# An antibody Fv against a DUF7678 domain

The surface this antibody covers is a set of strands and their adjoining loops on a DUF7678 domain-containing protein from Eubacteriales. It mixes aromatic side chains with acidic and basic ones.

Target sequence: MWKDGIIDGYRYQVKVFDEGSEFGINGGRISKLWMQKDGKEAANYDRGWDVRPTGKAKAAYEKLLAMYN

Starting Fv: VH: QVQLQESGPGLVKPSETLSLTCTVSGGLNDDDDWTWIRQPPGKGLEWIGYINSRGRTKYNPSLKSRVTISVDTSKSQFSLKLSSVTAADTAVYYCATTVYKSGTGEDAIDVWGHGTTVTVSS VL: DIQMTQSPSSVSASVGDRVTITCRASQGISKSLAWYQQKPGKAPKLLIYAASYLQSGVPSRFSGSGSGTDFTLTISSLQPEDFATYYCQQIYSSRTTFGQGTKVEIK

Predicted structure:
């Protein structure tokens, strides 16, 4: 199930399963994660990281983990 | 039951763009990845890429500069464009869905289209 | 990229034979491996997912095993309808790759 929103000014899209899996971030429920701010991709996870969040994006990402993971 | 059917021209001239459409009977499932695979004559399977319901794509690195995959949810279709084709792009092209296999924590390519042959020739 | 290498490239076998096909990954992929069967002129068909789970409708003579880098597809007693080409696929990475295929032929 996809969840979409804005957190700390970042647009996000996360695909969330009902239970954790080995393919989720940290074995959690988030299987895909995307974040963007000002037209720039800030995070992209899909069975591994293409773009890791850093700086302020990392703080927002950690809030997404707390909300959905 | 979901069924997939490829459509598009079977003959494409070198340097032109190959364009295919996959029609998904029963509709697009928001949780699936929509996938293209090809198979040159007498050779193995080669993954081309996928698009998800949020428009994110992943492409085979060897093809990425020439590939565009897109989706039209109102028509229950997803499409492949491969630019600047050569004879090496002659293959059977399959569309498919990649689905989550519950109870395993794993995905798999579950439903395949019938395949359509594209020949690149003058 | 994660390379998948199958062996053998082909095997000649008789009906009733036990057939074993191997697939090796260039790096650890846990159990993120699928097996497909393809008959001439047809699309591939999913047989095994997550290394060892049998897809619905696939006969129990098919089994899969392995983890990490080394994986095996076994047909316990080959049937006439099993003459086909078999492919493994790693899906550990979002940039998935297939093995080159193993053709099972009548002896």
């Amino acid at each position: 199930m996809w969840k979409d929103g804005i957190i700390d000014g970042y647009r996000y899209q996360v695909k969330v399963f009902d239970e954790g899996s080995e393919f989720g971030i940290n074995g959690g429920r988030i299987s895909k994660l995307w974040m963007q701010k000002d037209g720039k991709e800030a995070a992209n996870y899909d069975r591994g990281w293409d773009v890791r969040p850093t700086g302020k994006a990392k703080a927002a990402y950690e809030k997404l983990l707390a909300m959905y993971n | 039951q979901v069924q997939l059917q490829e459509s598009g021209p079977g003959l494409v001239k070198p340097s032109e763009t190959l364009s295919l459409t996959c029609t998904v009977s029963g509709g697009l499932n928001d949780d699936d990845d929509w996938t293209w695979i090809r198979q040159p004559p007498g050779k193995g399977l080669e993954w081309i890429g996928y698009i998800n319901s949020r428009g994110r794509t992943k492409y085979n690195p060897s093809l990425k500069s020439r590939v565009t995959i897109s989706v039209d949810t109102s028509k229950s279709q997803f499409s492949l464009k491969l630019s600047s084709v050569t004879a090496a792009d002659t293959a059977v092209y399959y569309c498919a869905t990649t689905v989550y296999k519950s109870g395993t924590g794993e995905d798999a390519i579950d439903v395949w289209g019938h395949g359509t042959t594209v020949t690149v020739s003058s | 990229d994660i390379q998948m290498t199958q062996s053998p490239s082909s095997v000649s076998a008789s009906v009733g034979d036990r057939v074993t096909i191997t697939c090796r990954a260039s790096q650890g992929i846990s159990k993120s491996l699928a097996w497909y069967q393809q008959k001439p002129g047809k699309a591939p068909k999913l047989l095994i997912y997550a290394a060892s789970y049998l897809q619905s409708g696939v006969p129990s003579r098919f089994s899969g095993s392995g983890s990490g880098t080394d994986f095996t597809l076994t047909i316990s007693s080959l049937q006439p309808e099993d003459f086909a080409t078999y492919y493994c696929q790693q899906i550990y990475s979002s940039r998935t790759t297939f093995g080159q295929g193993t053709k099972v032929e009548i002896k």

The strands present Trp2, Asp4, Gln13, Lys15, Lys32, Trp34 and Asp46, and the loops add Phe17 through Phe23, Arg47 and Asp50. Target residues carry no prefix, while H: and L: mark the binder's heavy and light chains, each numbered sequentially.

Every structure and outcome here comes from computation on a modelled interface, with nothing measured. Each design is built on and compared with the incumbent, the best so far, and its mutations are kept only if it takes over that role.

## 1. L:R95N

Could L:R95N cost the binder some of its grip on the target?

Prediction: Yes, the grip loosens. L:Arg95 in CDR-L3 forms a salt bridge with Asp50, whereas the shorter, neutral asparagine finds no steady partner. H:Asp31 also stops packing against Lys15.

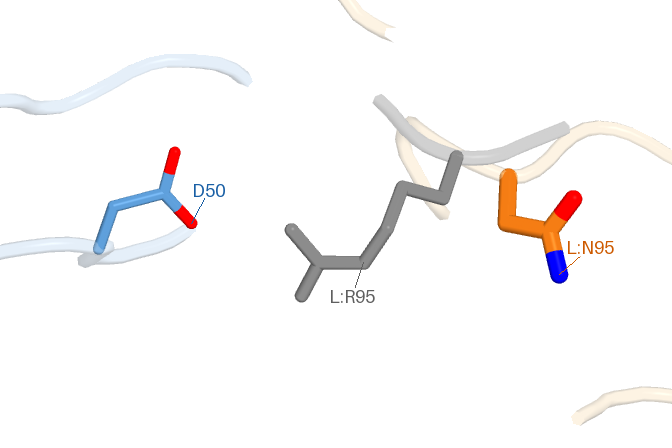
L:R95N beside Asp50, with the old side chain gray, the new one orange and target residues blue. Dashes in these pictures mark polar contacts in a single prediction; the text counts only contacts that most of the models share.

## 2. H:D31E + H:R54Q

Does the H:D31E + H:R54Q variant weaken or strengthen the association with the target?

Prediction: Weakens it greatly, leaving no reliable pose. H:Asp31 in CDR-H1 normally hydrogen-bonds to Met1 and Lys15. H:Arg54 in CDR-H2 lies against Trp2 and Gln13 and pairs with Asp4, a charge glutamine cannot match. Either mutation could be responsible.

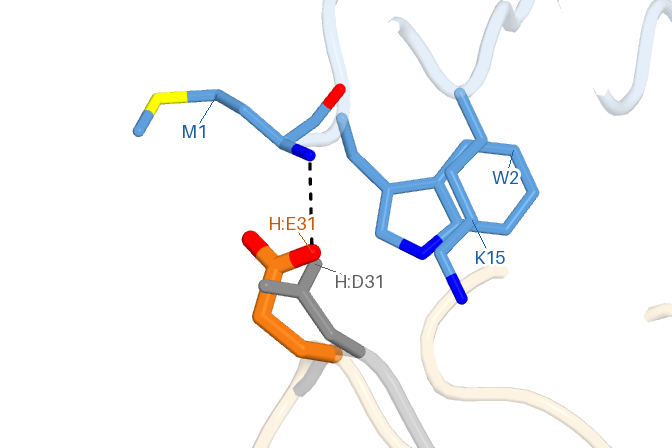
H:D31E with Met1, Trp2 and Lys15.

## 3. H:R54Y + H:E106G

Does H:R54Y + H:E106G weaken or strengthen binding?

Prediction: Weakens, and the pose is uncertain. Tyrosine might still pack on Trp2 but offers Asp4 no charge. In CDR-H3, glycine removes the side chain that rests on Phe23 and bridges to Arg47.

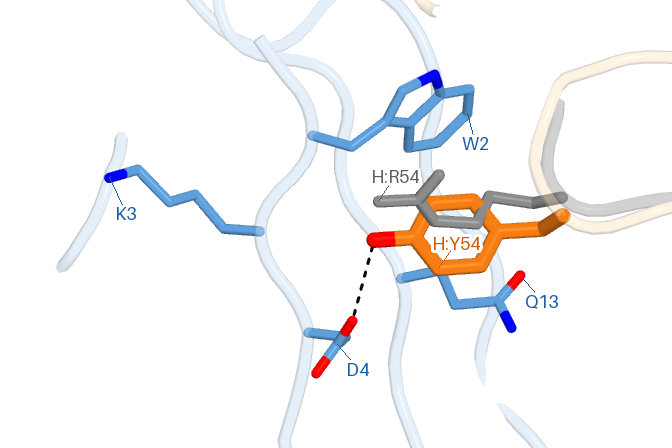
H:R54Y with Trp2, Lys3, Asp4 and Gln13.

## 4. H:R54N

Could H:R54N loosen the binder's hold?

Prediction: Yes, severely, and no dependable pose emerges. This single mutation isolates H:Arg54. Asparagine probably lacks both the reach to cover Trp2 and Gln13 and the charge to hold Asp4.

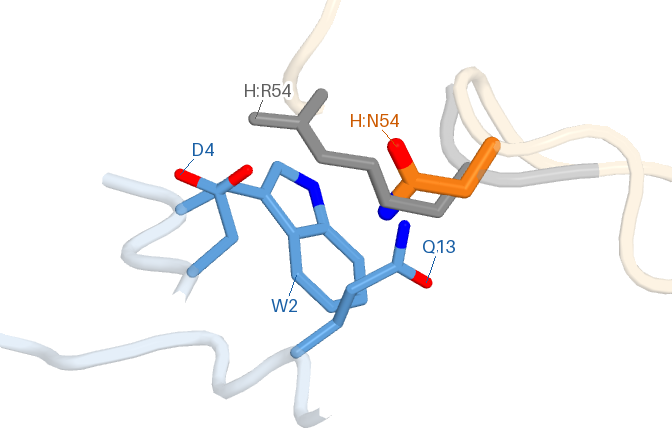
H:R54N with Trp2, Asp4 and Gln13.

## 5. H:R54I + H:G105R

Does the H:R54I + H:G105R variant associate more weakly or more strongly?

Prediction: Far more weakly, without a trustworthy pose. Isoleucine cannot bridge to Asp4. H:Gly105 only grazes Ser21 and Phe23, and arginine may crowd that loop, though losing H:Arg54 could suffice.

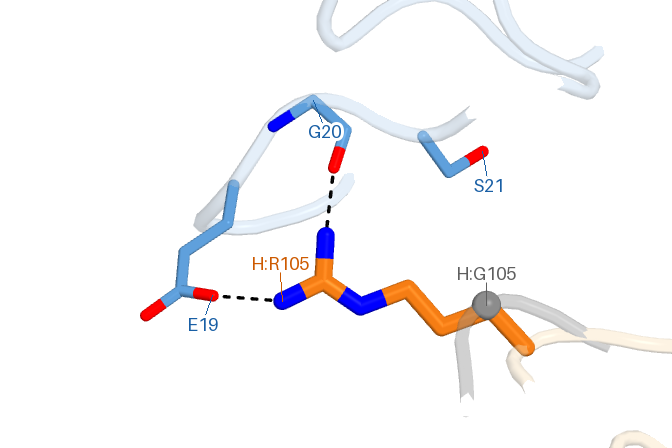
H:G105R with Glu19, Gly20 and Ser21.

## 6. H:R56F + L:R95N

Does H:R56F + L:R95N weaken or strengthen binding?

Prediction: Weakens sharply, with the pose unresolved. H:Arg56 packs on Trp34 and hydrogen-bonds to Gln13, a bond phenylalanine cannot make. L:R95N alone costs less, which suggests that H:Arg56 matters too.

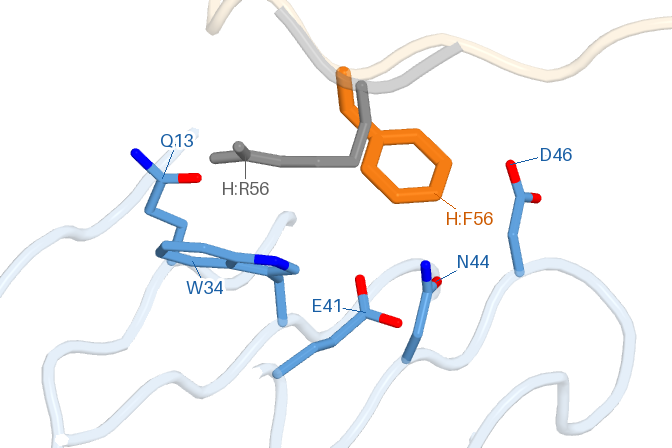
H:R56F laid onto the earlier design's pose, with Gln13, Trp34, Glu41, Asn44 and Asp46.

## 7. L:Y92F + L:S94R

Could L:Y92F + L:S94R cost the binder some grip?

Prediction: No, the grip stays about as before. L:Phe92 packs on Phe23, which tyrosine only brushes. L:Arg94 keeps serine's contact with Asp46 and adds Arg47 packing and a bridge to Asp50, while H:Asp31 loses its Lys15 packing. Extra contacts need not bring a net gain.

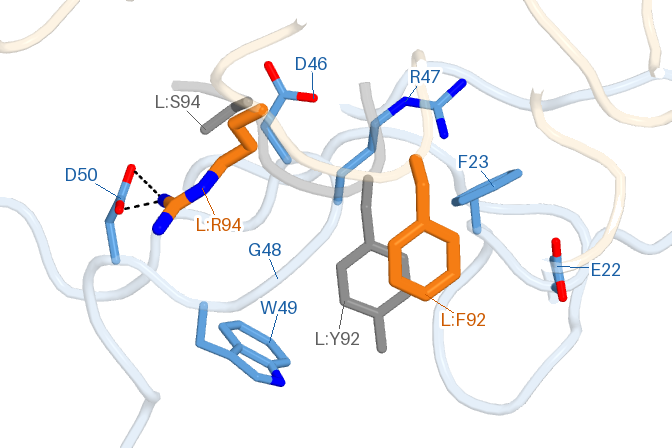
L:Y92F + L:S94R with Glu22, Phe23 and Asp46 through Asp50.

## 8. H:S53G

Does the H:S53G variant weaken or strengthen the association?

Prediction: Strengthens it, and this becomes the incumbent. The contacts do not explain why: serine's hydrogen bond to Trp2 disappears, as does the packing of H:Asp31 on Lys15. Glycine may let CDR-H2 turn more comfortably.

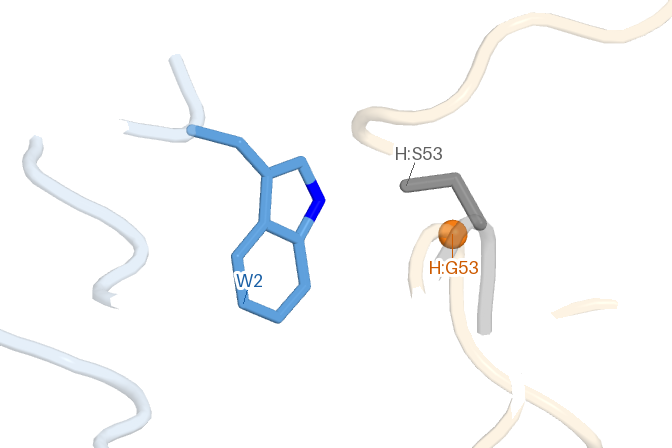
H:S53G beside Trp2.

## 9. H:G53R + L:S94D

Does H:G53R + L:S94D weaken or strengthen binding?

Prediction: Weakens heavily, and the model settles on no convincing pose. Arginine adds bulk where glycine just skims Trp2. Aspartate replaces a light touch on Asp46 and Arg47 with a negative charge that Asp46 may repel. The two effects cannot be separated.

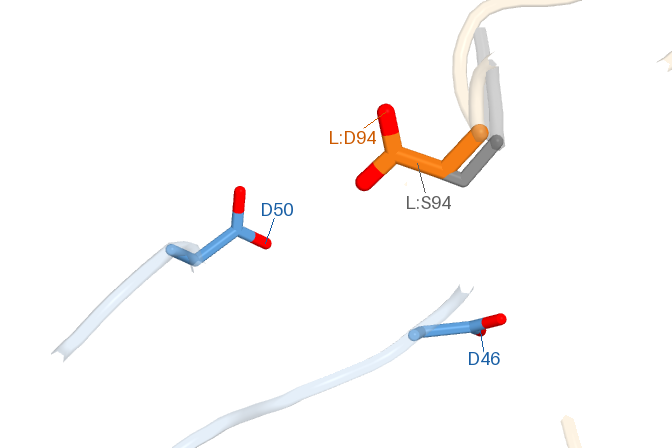
L:S94D laid onto the earlier design's pose, with Asp46 and Asp50.

## 10. H:N52S + L:S32G

Could H:N52S + L:S32G loosen the hold?

Prediction: No, the hold tightens, and both mutations join the incumbent. H:Ser52 packs on Lys32 where asparagine leans on Trp2, and L:Gly32 in CDR-L1 gives up most contact with Phe23. H:Tyr100 and H:Ser102 gain hydrogen bonds to Asp18, and H:Glu106 no longer sits close to the like-charged Glu22. The smaller side chains may together let CDR-H3 settle better.

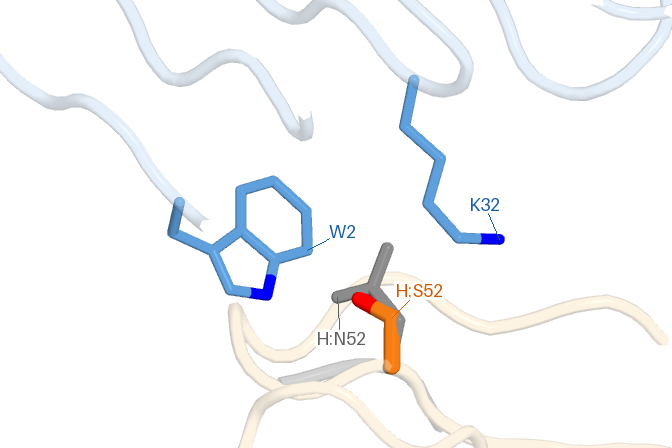
H:N52S with Trp2 and Lys32.

## 11. H:E106G + L:S93I

Does the H:E106G + L:S93I variant weaken or strengthen the association?

Prediction: Does neither. H:Gly106 loses glutamate's packing on Phe23, L:Ile93 grazes Arg47 just as serine does, and both Asp18 hydrogen bonds go. H:Glu106, which no longer bridges to Arg47 in this incumbent, appears dispensable.

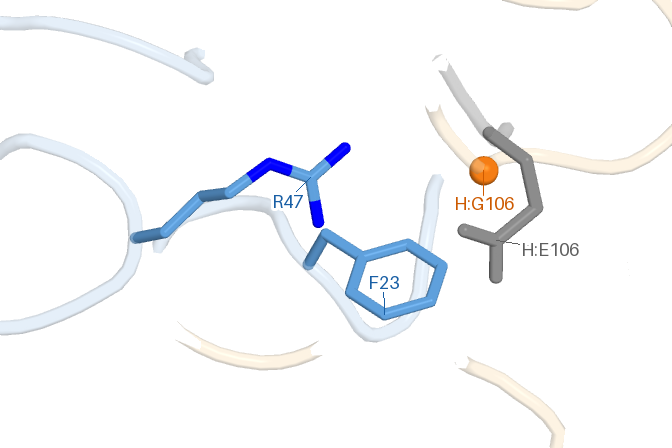
H:E106G with Phe23 and Arg47.

## 12. H:D31S + H:R54I

Does H:D31S + H:R54I weaken or strengthen binding?

Prediction: Weakens drastically, with no credible pose. Serine removes the carboxylate near Met1 and Lys15, while isoleucine again leaves Asp4 without its partner. Losing H:Arg54 is the likelier cause, so we learn little about H:Asp31.

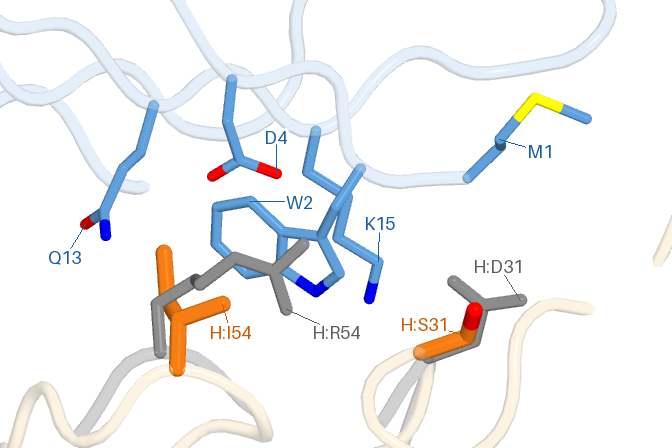
H:D31S + H:R54I laid onto the earlier design's pose, with Met1, Trp2, Asp4, Gln13 and Lys15.

## 13. H:G53W + H:G105K

Could H:G53W + H:G105K cost the binder some grip?

Prediction: Yes, a great deal. The glycines lie lightly against Trp2 and the Phe17–Phe23 loop, and neither replacement makes a lasting contact. The pose shifts, separating H:Ser52 from Lys32 and H:Arg54 from Trp2 and breaking H:Arg56's bond to Gln13. One or both sites probably lack room.

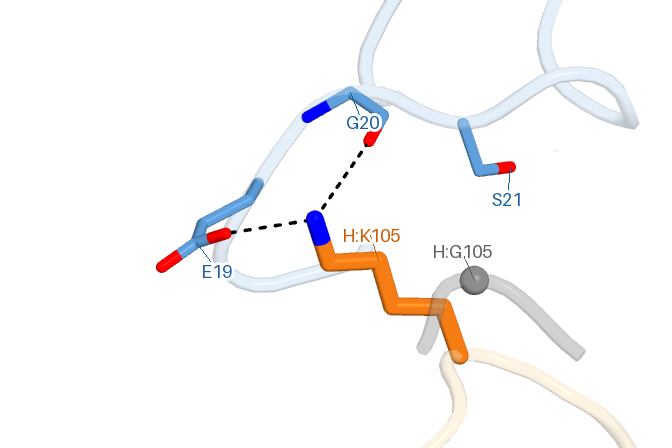
H:G105K with Glu19, Gly20 and Ser21.

## 14. H:G53V + H:T104E

Does the H:G53V + H:T104E variant associate more weakly or more strongly?

Prediction: Much more weakly. Neither new residue engages the target steadily. H:Ser52 trades Lys32 for Trp2, H:Arg54 leaves Gln13, H:Tyr100 releases Asp18, and H:Glu106 approaches Glu22, although L:Arg95 regains Asp50. Valine may distort CDR-H2, and glutamate may be repelled by Glu19, which threonine brushes.

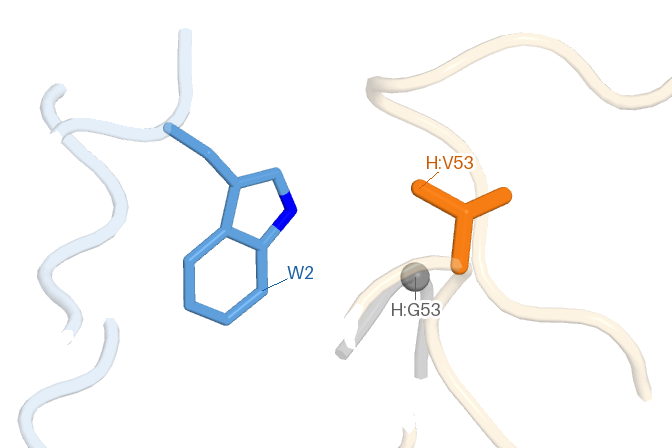
H:G53V beside Trp2.

## 15. H:G103S

Does H:G103S weaken or strengthen binding?

Prediction: Neither; it holds steady. Glycine skims Asp18 and Glu19, and serine makes no persistent contact. The two Asp18 hydrogen bonds vanish while L:Arg95 bridges to Asp50, perhaps an even exchange.

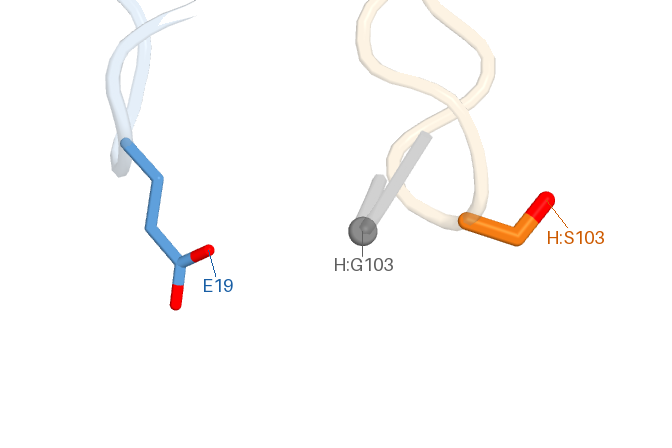
H:G103S beside Glu19.

## 16. H:S52D + H:G103S

Could H:S52D + H:G103S loosen the hold?

Prediction: No, it tightens, and the pair forms the new incumbent. H:Asp52 keeps serine's packing on Lys32 and adds a salt bridge to it, plus packing on Trp2, despite sitting near Asp46. H:Ser103 again finds no steady partner, and the Asp18 bonds are lost. Since H:G103S alone changes little, the aspartate probably supplies the gain.

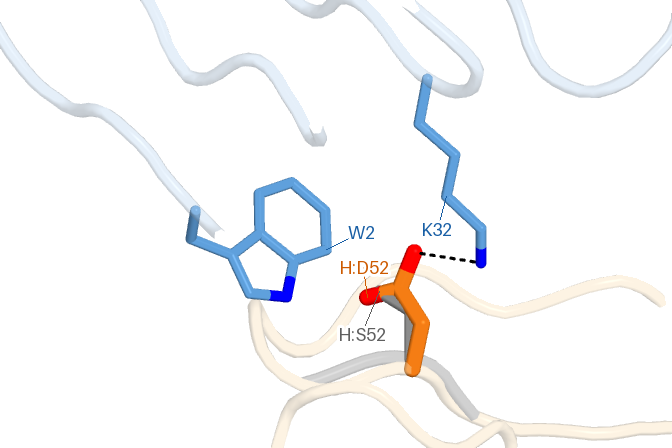
H:S52D with Trp2 and Lys32.

## 17. H:Y100F + L:Y92R

Does the H:Y100F + L:Y92R variant weaken or strengthen the association?

Prediction: Strengthens it, and both mutations are kept. H:Phe100 retains tyrosine's packing on Phe17 and adds Lys15. L:Arg92 still rests on Phe23 and now hydrogen-bonds to the Glu22 backbone. H:Ser103 also forms backbone hydrogen bonds with Asp18 and Glu19, and a further bond to Glu19. Neither mutation is tested alone, so the credit stays with the pair.

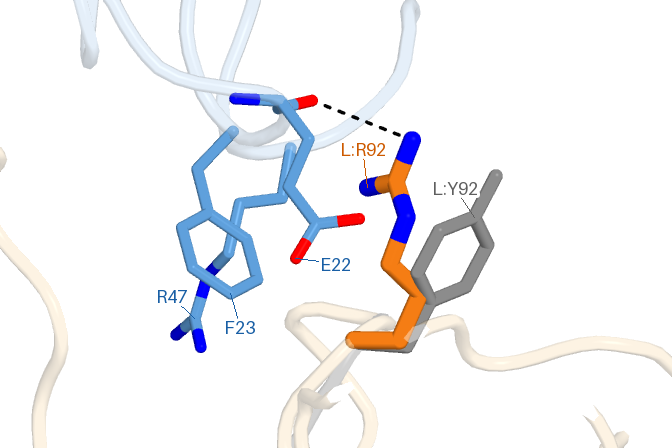
L:Y92R with Glu22, Phe23 and Arg47.

## What this target wants

The best design carries H:N52D + H:S53G + H:Y100F + H:G103S + L:S32G + L:Y92R. It is predicted to bind far better than the starting Fv, with a confidently modelled interface.

Final Fv: VH: QVQLQESGPGLVKPSETLSLTCTVSGGLNDDDDWTWIRQPPGKGLEWIGYIDGRGRTKYNPSLKSRVTISVDTSKSQFSLKLSSVTAADTAVYYCATTVFKSSTGEDAIDVWGHGTTVTVSS VL: DIQMTQSPSSVSASVGDRVTITCRASQGISKGLAWYQQKPGKAPKLLIYAASYLQSGVPSRFSGSGSGTDFTLTISSLQPEDFATYYCQQIRSSRTTFGQGTKVEIK

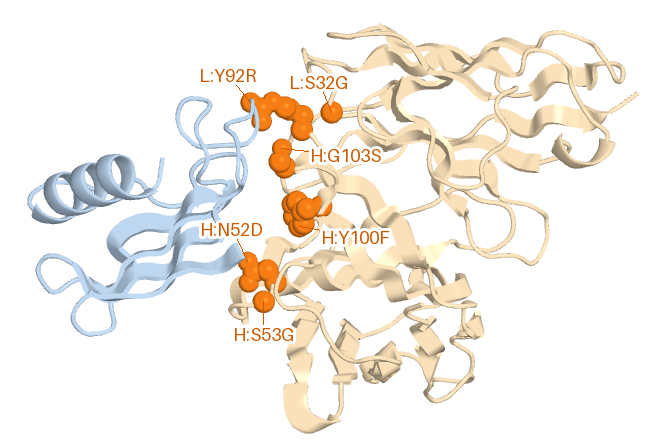
The final complex, target pale blue and binder pale orange, with side chains that differ from the start as orange spheres.

Along the strands, the predictions favor long, positive side chains that also pack on aromatic rings: H:Arg54 at Trp2, Gln13 and Asp4, and probably H:Arg56 at Gln13 and Trp34. Lys32 suits carboxylates, supplied by H:Asp33 and H:Asp52, while glycine does best at H:53. H:Asp107 pairs with Arg47 and H:Lys58 with Asp50, though neither is varied here.

Along the Phe17–Phe23 loop, the favored combination is phenylalanine at H:100, arginine at L:92, and small residues at H:103 through H:105 that allow close backbone contact.

The predictions argue most clearly against replacing H:Arg54, and also against shortening L:Arg95 to asparagine. Bulk at H:53 or H:105 and added acids at H:104 or L:94 look risky too, although that evidence comes only from paired mutations.